The surface this nanobody covers is mostly helical: a stretch near the start of the target chain, bearing both acidic and oily side chains, and a second helical stretch further along. The target is a DUF1652 domain-containing protein from Pseudomonas fluorescens. All structures and binding verdicts here come from computation, and none has been checked by experiment.

Target sequence: MFLSALELRNIVESSFLPKRCQCTLSPDLLMTVKVYSDGETDQVDLLKTGIDAKSLNGCREINDLIATLRSDMQDRASIQTLHPDRQAL

Starting nanobody: QVQLQESGGGLVQPGGSLRLSCSASGSIYRIIIMGWYRQALGKQRELVANINLVGYTTYIDSVKGRFTISRDNAKNMVYLQMNSLKPEDTAVYFCNAVVLHSSEDPTRYQYWGQGTQVTVSS

Backbone model:
Amino acid sequence: MFLSALELRNIVESSFLPKRCQCTLSPDLLMTVKVYSDGETDQVDLLKTGIDAKSLNGCREINDLIATLRSDMQDRASIQTLHPDRQAL
Amino acid sequence: QVQLQESGGGLVQPGGSLRLSCSASGSIYRIIIMGWYRQALGKQRELVANINLVGYTTYIDSVKGRFTISRDNAKNMVYLQMNSLKPEDTAVYFCNAVVLHSSEDPTRYQYWGQGTQVTVSS
Repeated sequence: MFLSALELRNIVESSFLPKRCQCTLSPDLLMTVKVYSDGETDQVDLLKTGIDAKSLNGCREINDLIATLRSDMQDRASIQTLHPDRQAL
Repeated sequence: QVQLQESGGGLVQPGGSLRLSCSASGSIYRIIIMGWYRQALGKQRELVANINLVGYTTYIDSVKGRFTISRDNAKNMVYLQMNSLKPEDTAVYFCNAVVLHSSEDPTRYQYWGQGTQVTVSS
């Protein structure tokens, strides 16, 4: 399955619903994913930069990325709960 | 316009199984995500399970291990296999889809089905 940049961004952004998610691609195909906290706040649950989108050319690779991002988001939430100091990127 | 049609609901004994189906039709370029929400009487609608275009699945904790979501991209279908049903699973189940209408329009449109009743009698 071949995916356009439009499709890729939308797959990633919709993978965190109901949370708001912003996915951007640079001209060099470096992806940034920002996932906001629940509610009407600009607090960020995950910010991941520098993702190499050139390697995201199949369903497996995209699925692996999403799983990694969700795992990273959960790890940050667990760390913040146990240690109140912010560990934002 | 996109129409979602659910089927497969009904009455089942505790411990039983049901399989919900949902078909999407209309003006569709891509269905980015399909999913199931449920609403019990007097409660807010809640997510049950989602599946995106590349097969990544998400479940709420209360259904993990009992429910399985799957989709058929060629047929624009989503399915929810519900095993080991409990009285607390009683609700109206709604199909949900996040859709792109064209390759040039980045807008995501969300559509809902009319719902199908699942009743687990104790």

Residues are numbered sequentially along each chain, without an antibody numbering scheme. At the outset, the binder's CDR1 loop meets target E7, N10, I11 and S14. CDR2 spans from target I11 and S15 to the stretch between C59 and R70, while CDR3 lies against L6, N10 and E13. Each round makes one or more swaps in the working design, the best so far, and is judged against it.

Problem, round 1. Does I33L, in CDR1, give a stronger predicted binder than the starting design, or a weaker one?

Solution. A stronger one, and it becomes the working design. Binder I33 rests against target S14, whereas leucine only grazes S14 and L17, and binder R108 stops packing against target E13. These contacts do not explain the gain.

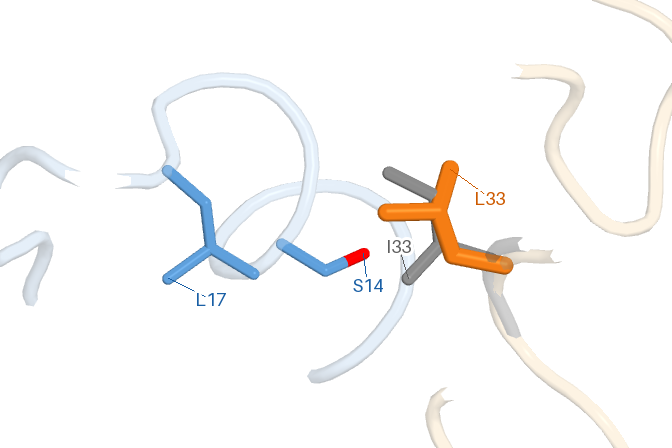
I33L beside target S14 and L17, with the old side chain gray, the new one orange and target residues blue. The close-ups each come from a single predicted structure, whose polar contacts are dashed; the discussion ignores those that don't recur across predictions.

Problem, round 2. Does I32M, in CDR1, favour or disfavour predicted binding?

Solution. It does neither, so I32 stays. Methionine keeps isoleucine's contacts with target N10 and I11 and also reaches E7, while binder R30 stops packing there. One uncharged, oily side chain appears to stand in for another.

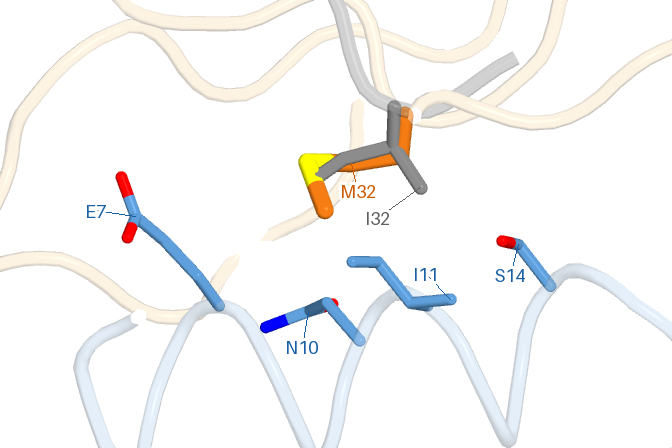
I32M with target E7, N10, I11 and S14.

Problem, round 3. Should L53Y and G55A in CDR2, together with L100M in CDR3, be carried forward?

Solution. They are optional: predicted binding seems unaffected, and they are left out. Y53 adds target L3 to leucine's contact with I11, M100 adds E7 to L6 and N10, and position 55 still just brushes N63. Meanwhile, binder R30 and V54 lose packing against E7 and I11 respectively, so gains and losses may cancel.

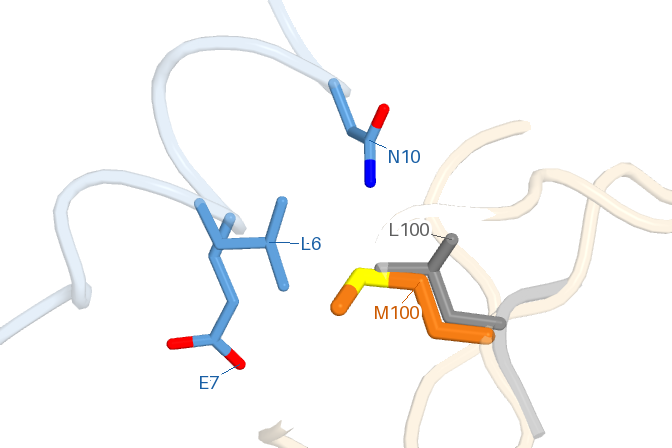
L100M with target L6, E7 and N10.

Problem, round 4. Is the CDR3 variant D105E predicted to bind more strongly than the working design, or more weakly?

Solution. Neither; it binds equivalently in the model, and D105 stays. Both acids only skim target L6, so the longer one finds no new partner. Binder Y29 loses its packing against target E7 at no evident cost.

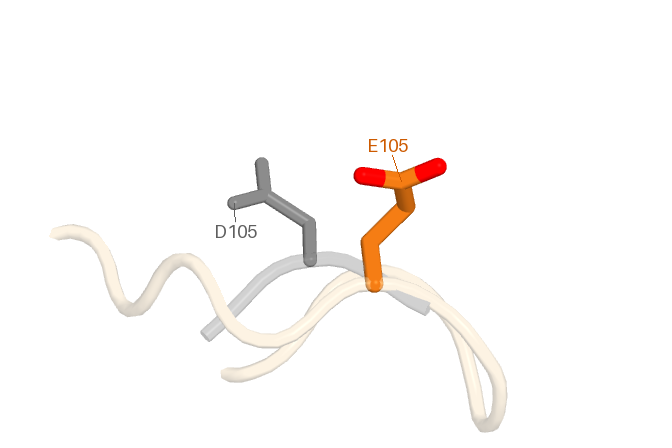
D105E, with no target residue close enough to draw.

Problem, round 5. Does E104Y, in CDR3, help or hinder modelled binding?

Solution. It helps greatly and joins the working design. Glutamate hardly reaches target L6, but tyrosine lies against R9 and Q22, whose long side chains can suit a flat ring. The pose shifts: binder L47 meets target P18, L100 meets E7, and the H101 backbone hydrogen-bonds to N10, while Y29 lets go of E7. The gain may belong to this whole rearrangement.

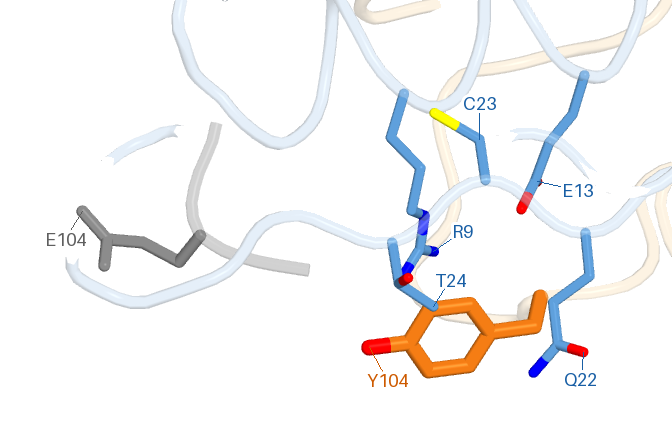
E104Y with target R9, E13, Q22, C23 and T24, the old binder laid onto the new pose.

Problem, round 6. Should the CDR3 swap P106G be adopted?

Solution. No; it seems to undermine predicted binding. Proline has no steady contact, and glycine only grazes target L6 and N10. The pose moves, restoring the hydrogen bond from binder Y29 to E7 but undoing the new contacts of L47, L100 and H101. Proline restricts backbone motion, so it may support the loop's arrangement in this particular design.

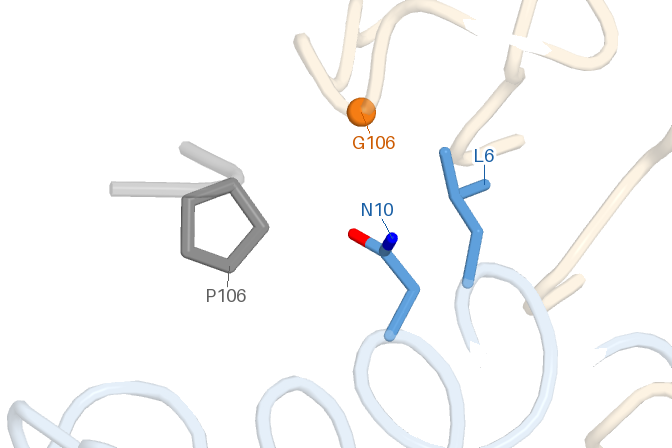
P106G with target L6 and N10, the old binder laid onto the new pose.

Problem, round 7. Which better describes the CDR3 variant L100Y: a stronger predicted binder or a weaker one?

Solution. A much weaker one, so L100 remains. Leucine nestles against target L6, E7 and N10. Tyrosine keeps E7 and hydrogen-bonds to N10 but loses L6. Since methionine was tolerated in round 3's combination, the site probably prefers a pliable, oily chain to a bulky ring.

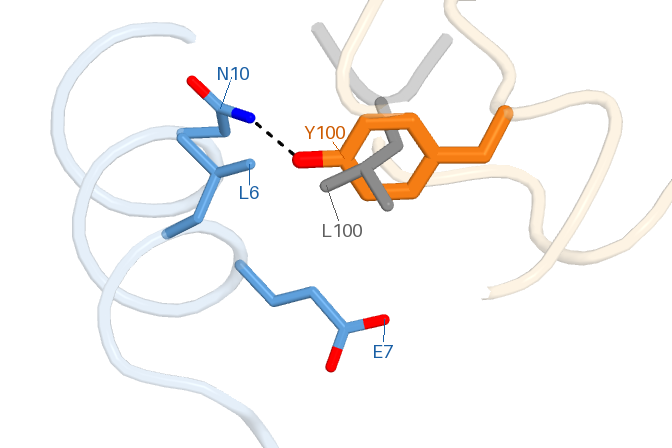
L100Y with target L6, E7 and N10.

Problem, round 8. Is R30Y, in CDR1, expected to favour or disfavour binding?

Solution. It strongly disfavours predicted binding and is dropped. Arginine forms a salt bridge with target E7, which uncharged tyrosine cannot replace. Lost charge, an awkward ring or both may be responsible, but the variant has no reliable pose to inspect.

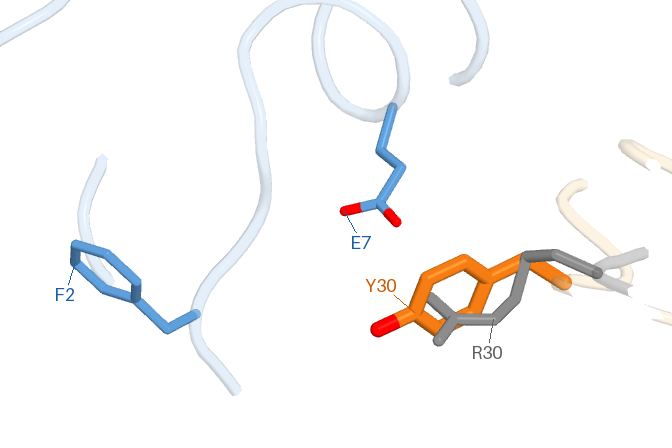
R30Y with target F2 and E7.

Problem, round 9. Does Y104R, in CDR3, earn a place in the working design?

Solution. No; predicted binding falls sharply. Tyrosine lies against target R9 and Q22, whereas arginine finds no lasting partner, perhaps because R9 repels it. The pose shifts, parting binder L33, L47 and L100 from target S14, P18 and E7 respectively. With both glutamate and arginine faring poorly, an uncharged ring looks better suited here.

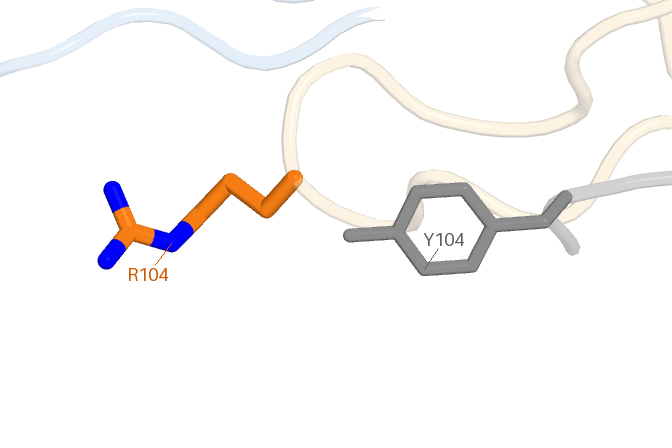
Y104R, the old binder laid onto the new pose, with no target residue close enough to draw.

Problem, round 10. Does I32D, in CDR1, make the predicted binder stronger or weaker?

Solution. Far weaker, and I32 is retained. Isoleucine sits against target N10 and I11; with aspartate, the model settles on no trustworthy pose. A negative charge beside oily I11, and near acidic E7, is plausibly costly to bury.

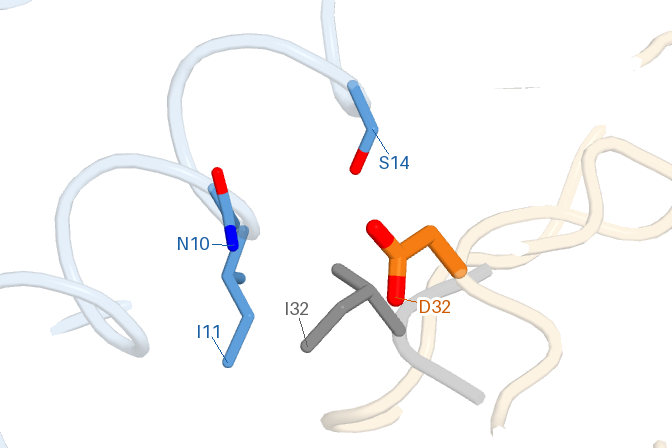
I32D with target N10, I11 and S14.

Problem, round 11. On the present working design, does the CDR3 swap D105E favour or disfavour predicted binding?

Solution. It disfavours it heavily and is discarded. Aspartate has no steady contact and glutamate merely brushes target L6. Elsewhere, binder L47 leaves P18 and H101 loses its hydrogen bonds to N10, although Y29 and R108 gain contacts. The same swap was neutral in round 4, which suggests that the loop carrying Y104 is more sensitive to it.

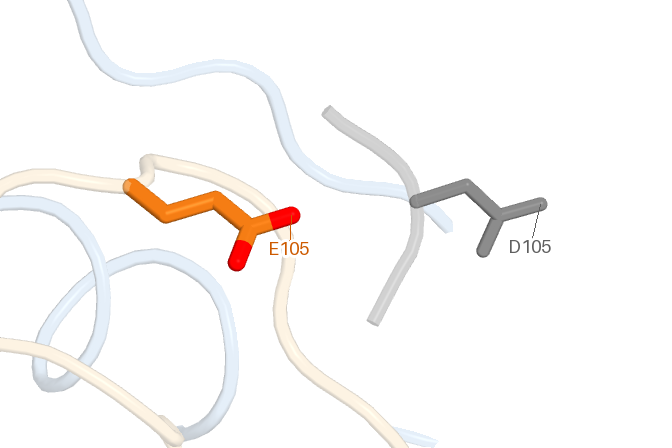
D105E, the old binder laid onto the new pose, with no target residue near enough to show.

Problem, round 12. Should V54F, in CDR2, be carried forward?

Solution. Yes; it seems to boost predicted binding and enters the working design. Valine touches target I11 and C59, with a backbone hydrogen bond to N63. Phenylalanine keeps these and extends to F2, L3 and I62, while binder N52 gains a hydrogen bond to N63. The larger ring probably fills a hydrophobic patch that valine only partly covers.

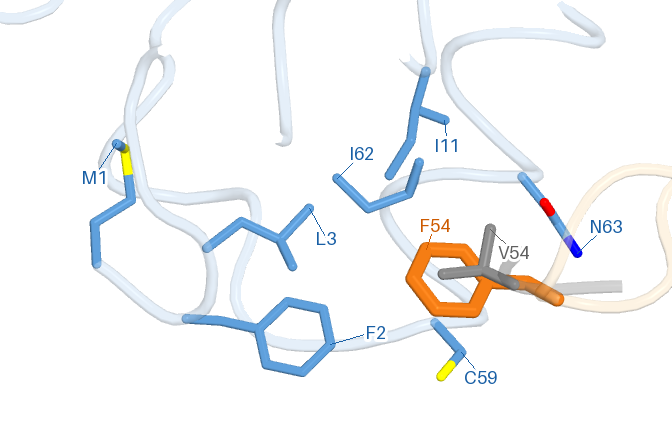
V54F with target M1, F2, L3, I11, C59, I62 and N63.

Problem, round 13. Is the CDR3 variant H101L a stronger or weaker binder in the model?

Solution. Neither, so H101 stays. Histidine lies against target N10 and bonds to it through the backbone; leucine makes no steady contact. Binder Y104 also loses R9, and L100 loses L6. New hydrogen bonds from binder Y29 to E7 and R108 to N10 may compensate.

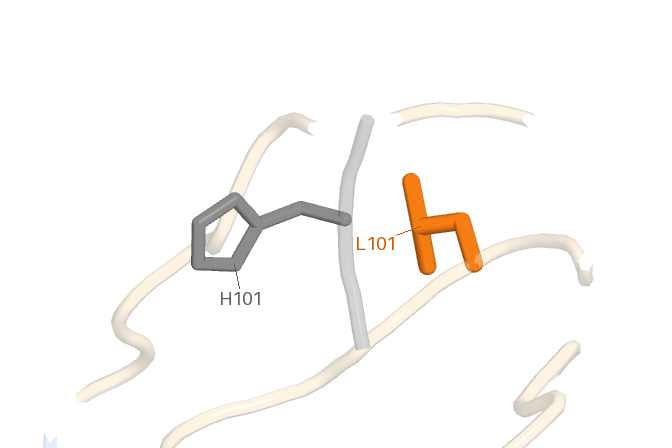
H101L, the old binder laid onto the new pose, with no target residue close enough to draw.

Problem, round 14. Do N50V, F54Y and G55W, all in CDR2, together help or hinder predicted binding?

Solution. They hinder it, and none is kept. Y54 holds target I11, C59, I62 and N63 but loses F2 and L3. V50 and W55 give up light touches on L17 and N63, and binder Y104 loses a hydrogen bond to R9. Tyrosine's hydroxyl may suit the oily patch poorly, but no single swap can be blamed.

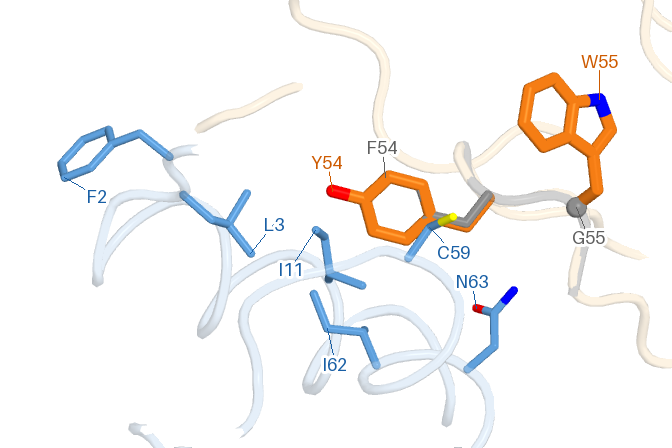
F54Y and G55W with target F2, L3, I11, C59, I62 and N63.

Problem, round 15. Is Y56A, in CDR2, worth adopting?

Solution. No; it weakens predicted binding. Tyrosine stretches along target N63, I66, A67 and R70, while alanine reaches only N63. A new hydrogen bond from binder T58 to R70 apparently cannot repay the loss of that broad cover.

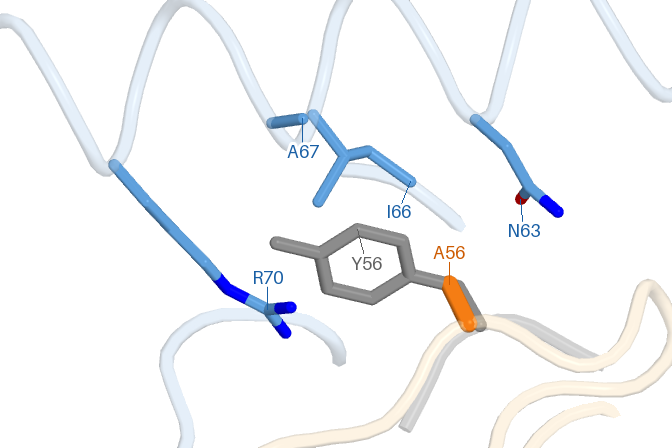
Y56A with target N63, I66, A67 and R70.

Problem, round 16. Does H101N, in CDR3, yield a stronger or weaker predicted binder?

Solution. Neither, and the working design is unchanged. Asparagine keeps the backbone hydrogen bond to target N10 without histidine's packing. As in round 13, the histidine ring looks dispensable. The salt bridge from binder R30 to E7 also disappears, so its loss alone may not explain round 8.

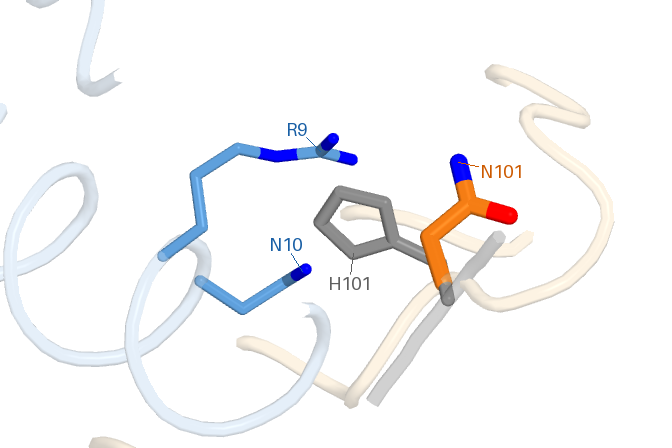
H101N with target R9 and N10.

Problem, round 17. Do I32Q in CDR1, plus S103R and P106G in CDR3, favour or disfavour predicted binding?

Solution. They favour it, and all three are kept. Q32 trades firm packing on target N10 and I11 for light contact from E7 to S14. R103 loses serine's backbone bond to R9 and just grazes L6. G106, unlike proline, has a backbone NH to offer and now hydrogen-bonds to N10. Binder L33 and N50 engage target L17, and N52 replaces L53 against I11. P106G hurt in round 6, so context seems to matter, and the credit cannot be divided.

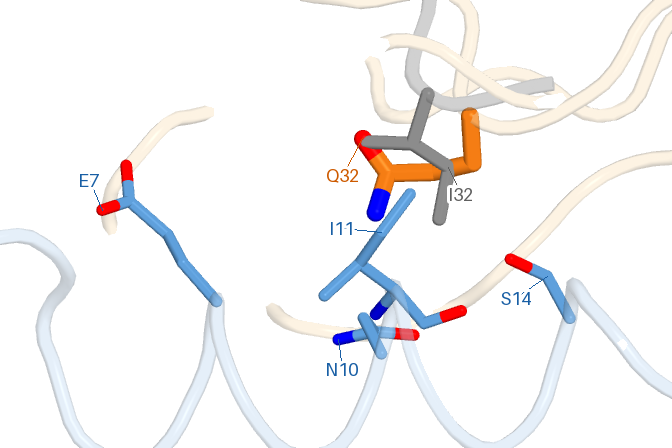
I32Q with target E7, N10, I11 and S14.

Problem, round 18. Should R30E in CDR1, with Y104I and D105Y in CDR3, go forward?

Solution. No; predicted binding drops steeply, and no dependable pose emerges. R30E replaces target E7's salt-bridge partner with a like charge, a plausible source of repulsion. Y104 and D105 only skim L6 beforehand, but both positions have proved sensitive, so the cause remains open.

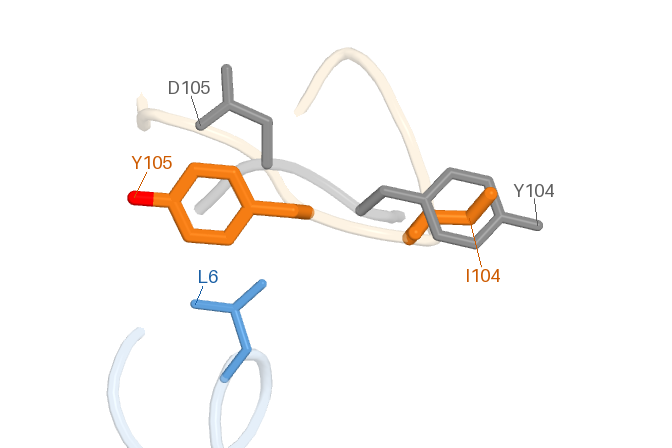
D105Y and Y104I with target L6, the variant laid onto the earlier design's pose.

The best design overall comes from round 17 and carries I32Q, I33L, V54F, S103R, E104Y and P106G. It is predicted to bind far better than the start, with a confidently modelled interface.

Final nanobody: QVQLQESGGGLVQPGGSLRLSCSASGSIYRIQLMGWYRQALGKQRELVANINLFGYTTYIDSVKGRFTISRDNAKNMVYLQMNSLKPEDTAVYFCNAVVLHSRYDGTRYQYWGQGTQVTVSS

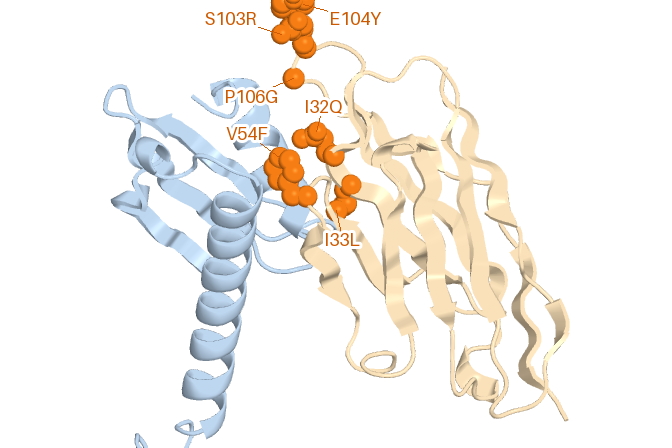
The whole final complex, target pale blue and binder pale orange, with side chains that differ from the start as orange spheres.

The predictions favour two aromatic anchors in CDR2: binder F54 in the oily patch of target F2, L3, I11, C59 and I62, and Y56 along N63, I66, A67 and R70. Around them, binder N52 hydrogen-bonds to S15 and N63, while L33, V98 and N50 hold target L17.

The polar face of the target's early helix calls for complementary partners: binder R30 and Y29 at E7, and R108 at E13 and N10, with L100 and the G106 backbone also meeting N10. Tyrosine is the favoured residue tried at binder position 104, although it ends with little direct contact. Position 101 is forgiving, and position 32 accepts the uncharged side chains tried.

The predictions argue against an acid at binder position 32, replacing R30, tyrosine at 100, a charge at 104 and trimming Y56. Swaps at 105 and 106 depend on the surrounding design and need reassessing whenever it changes.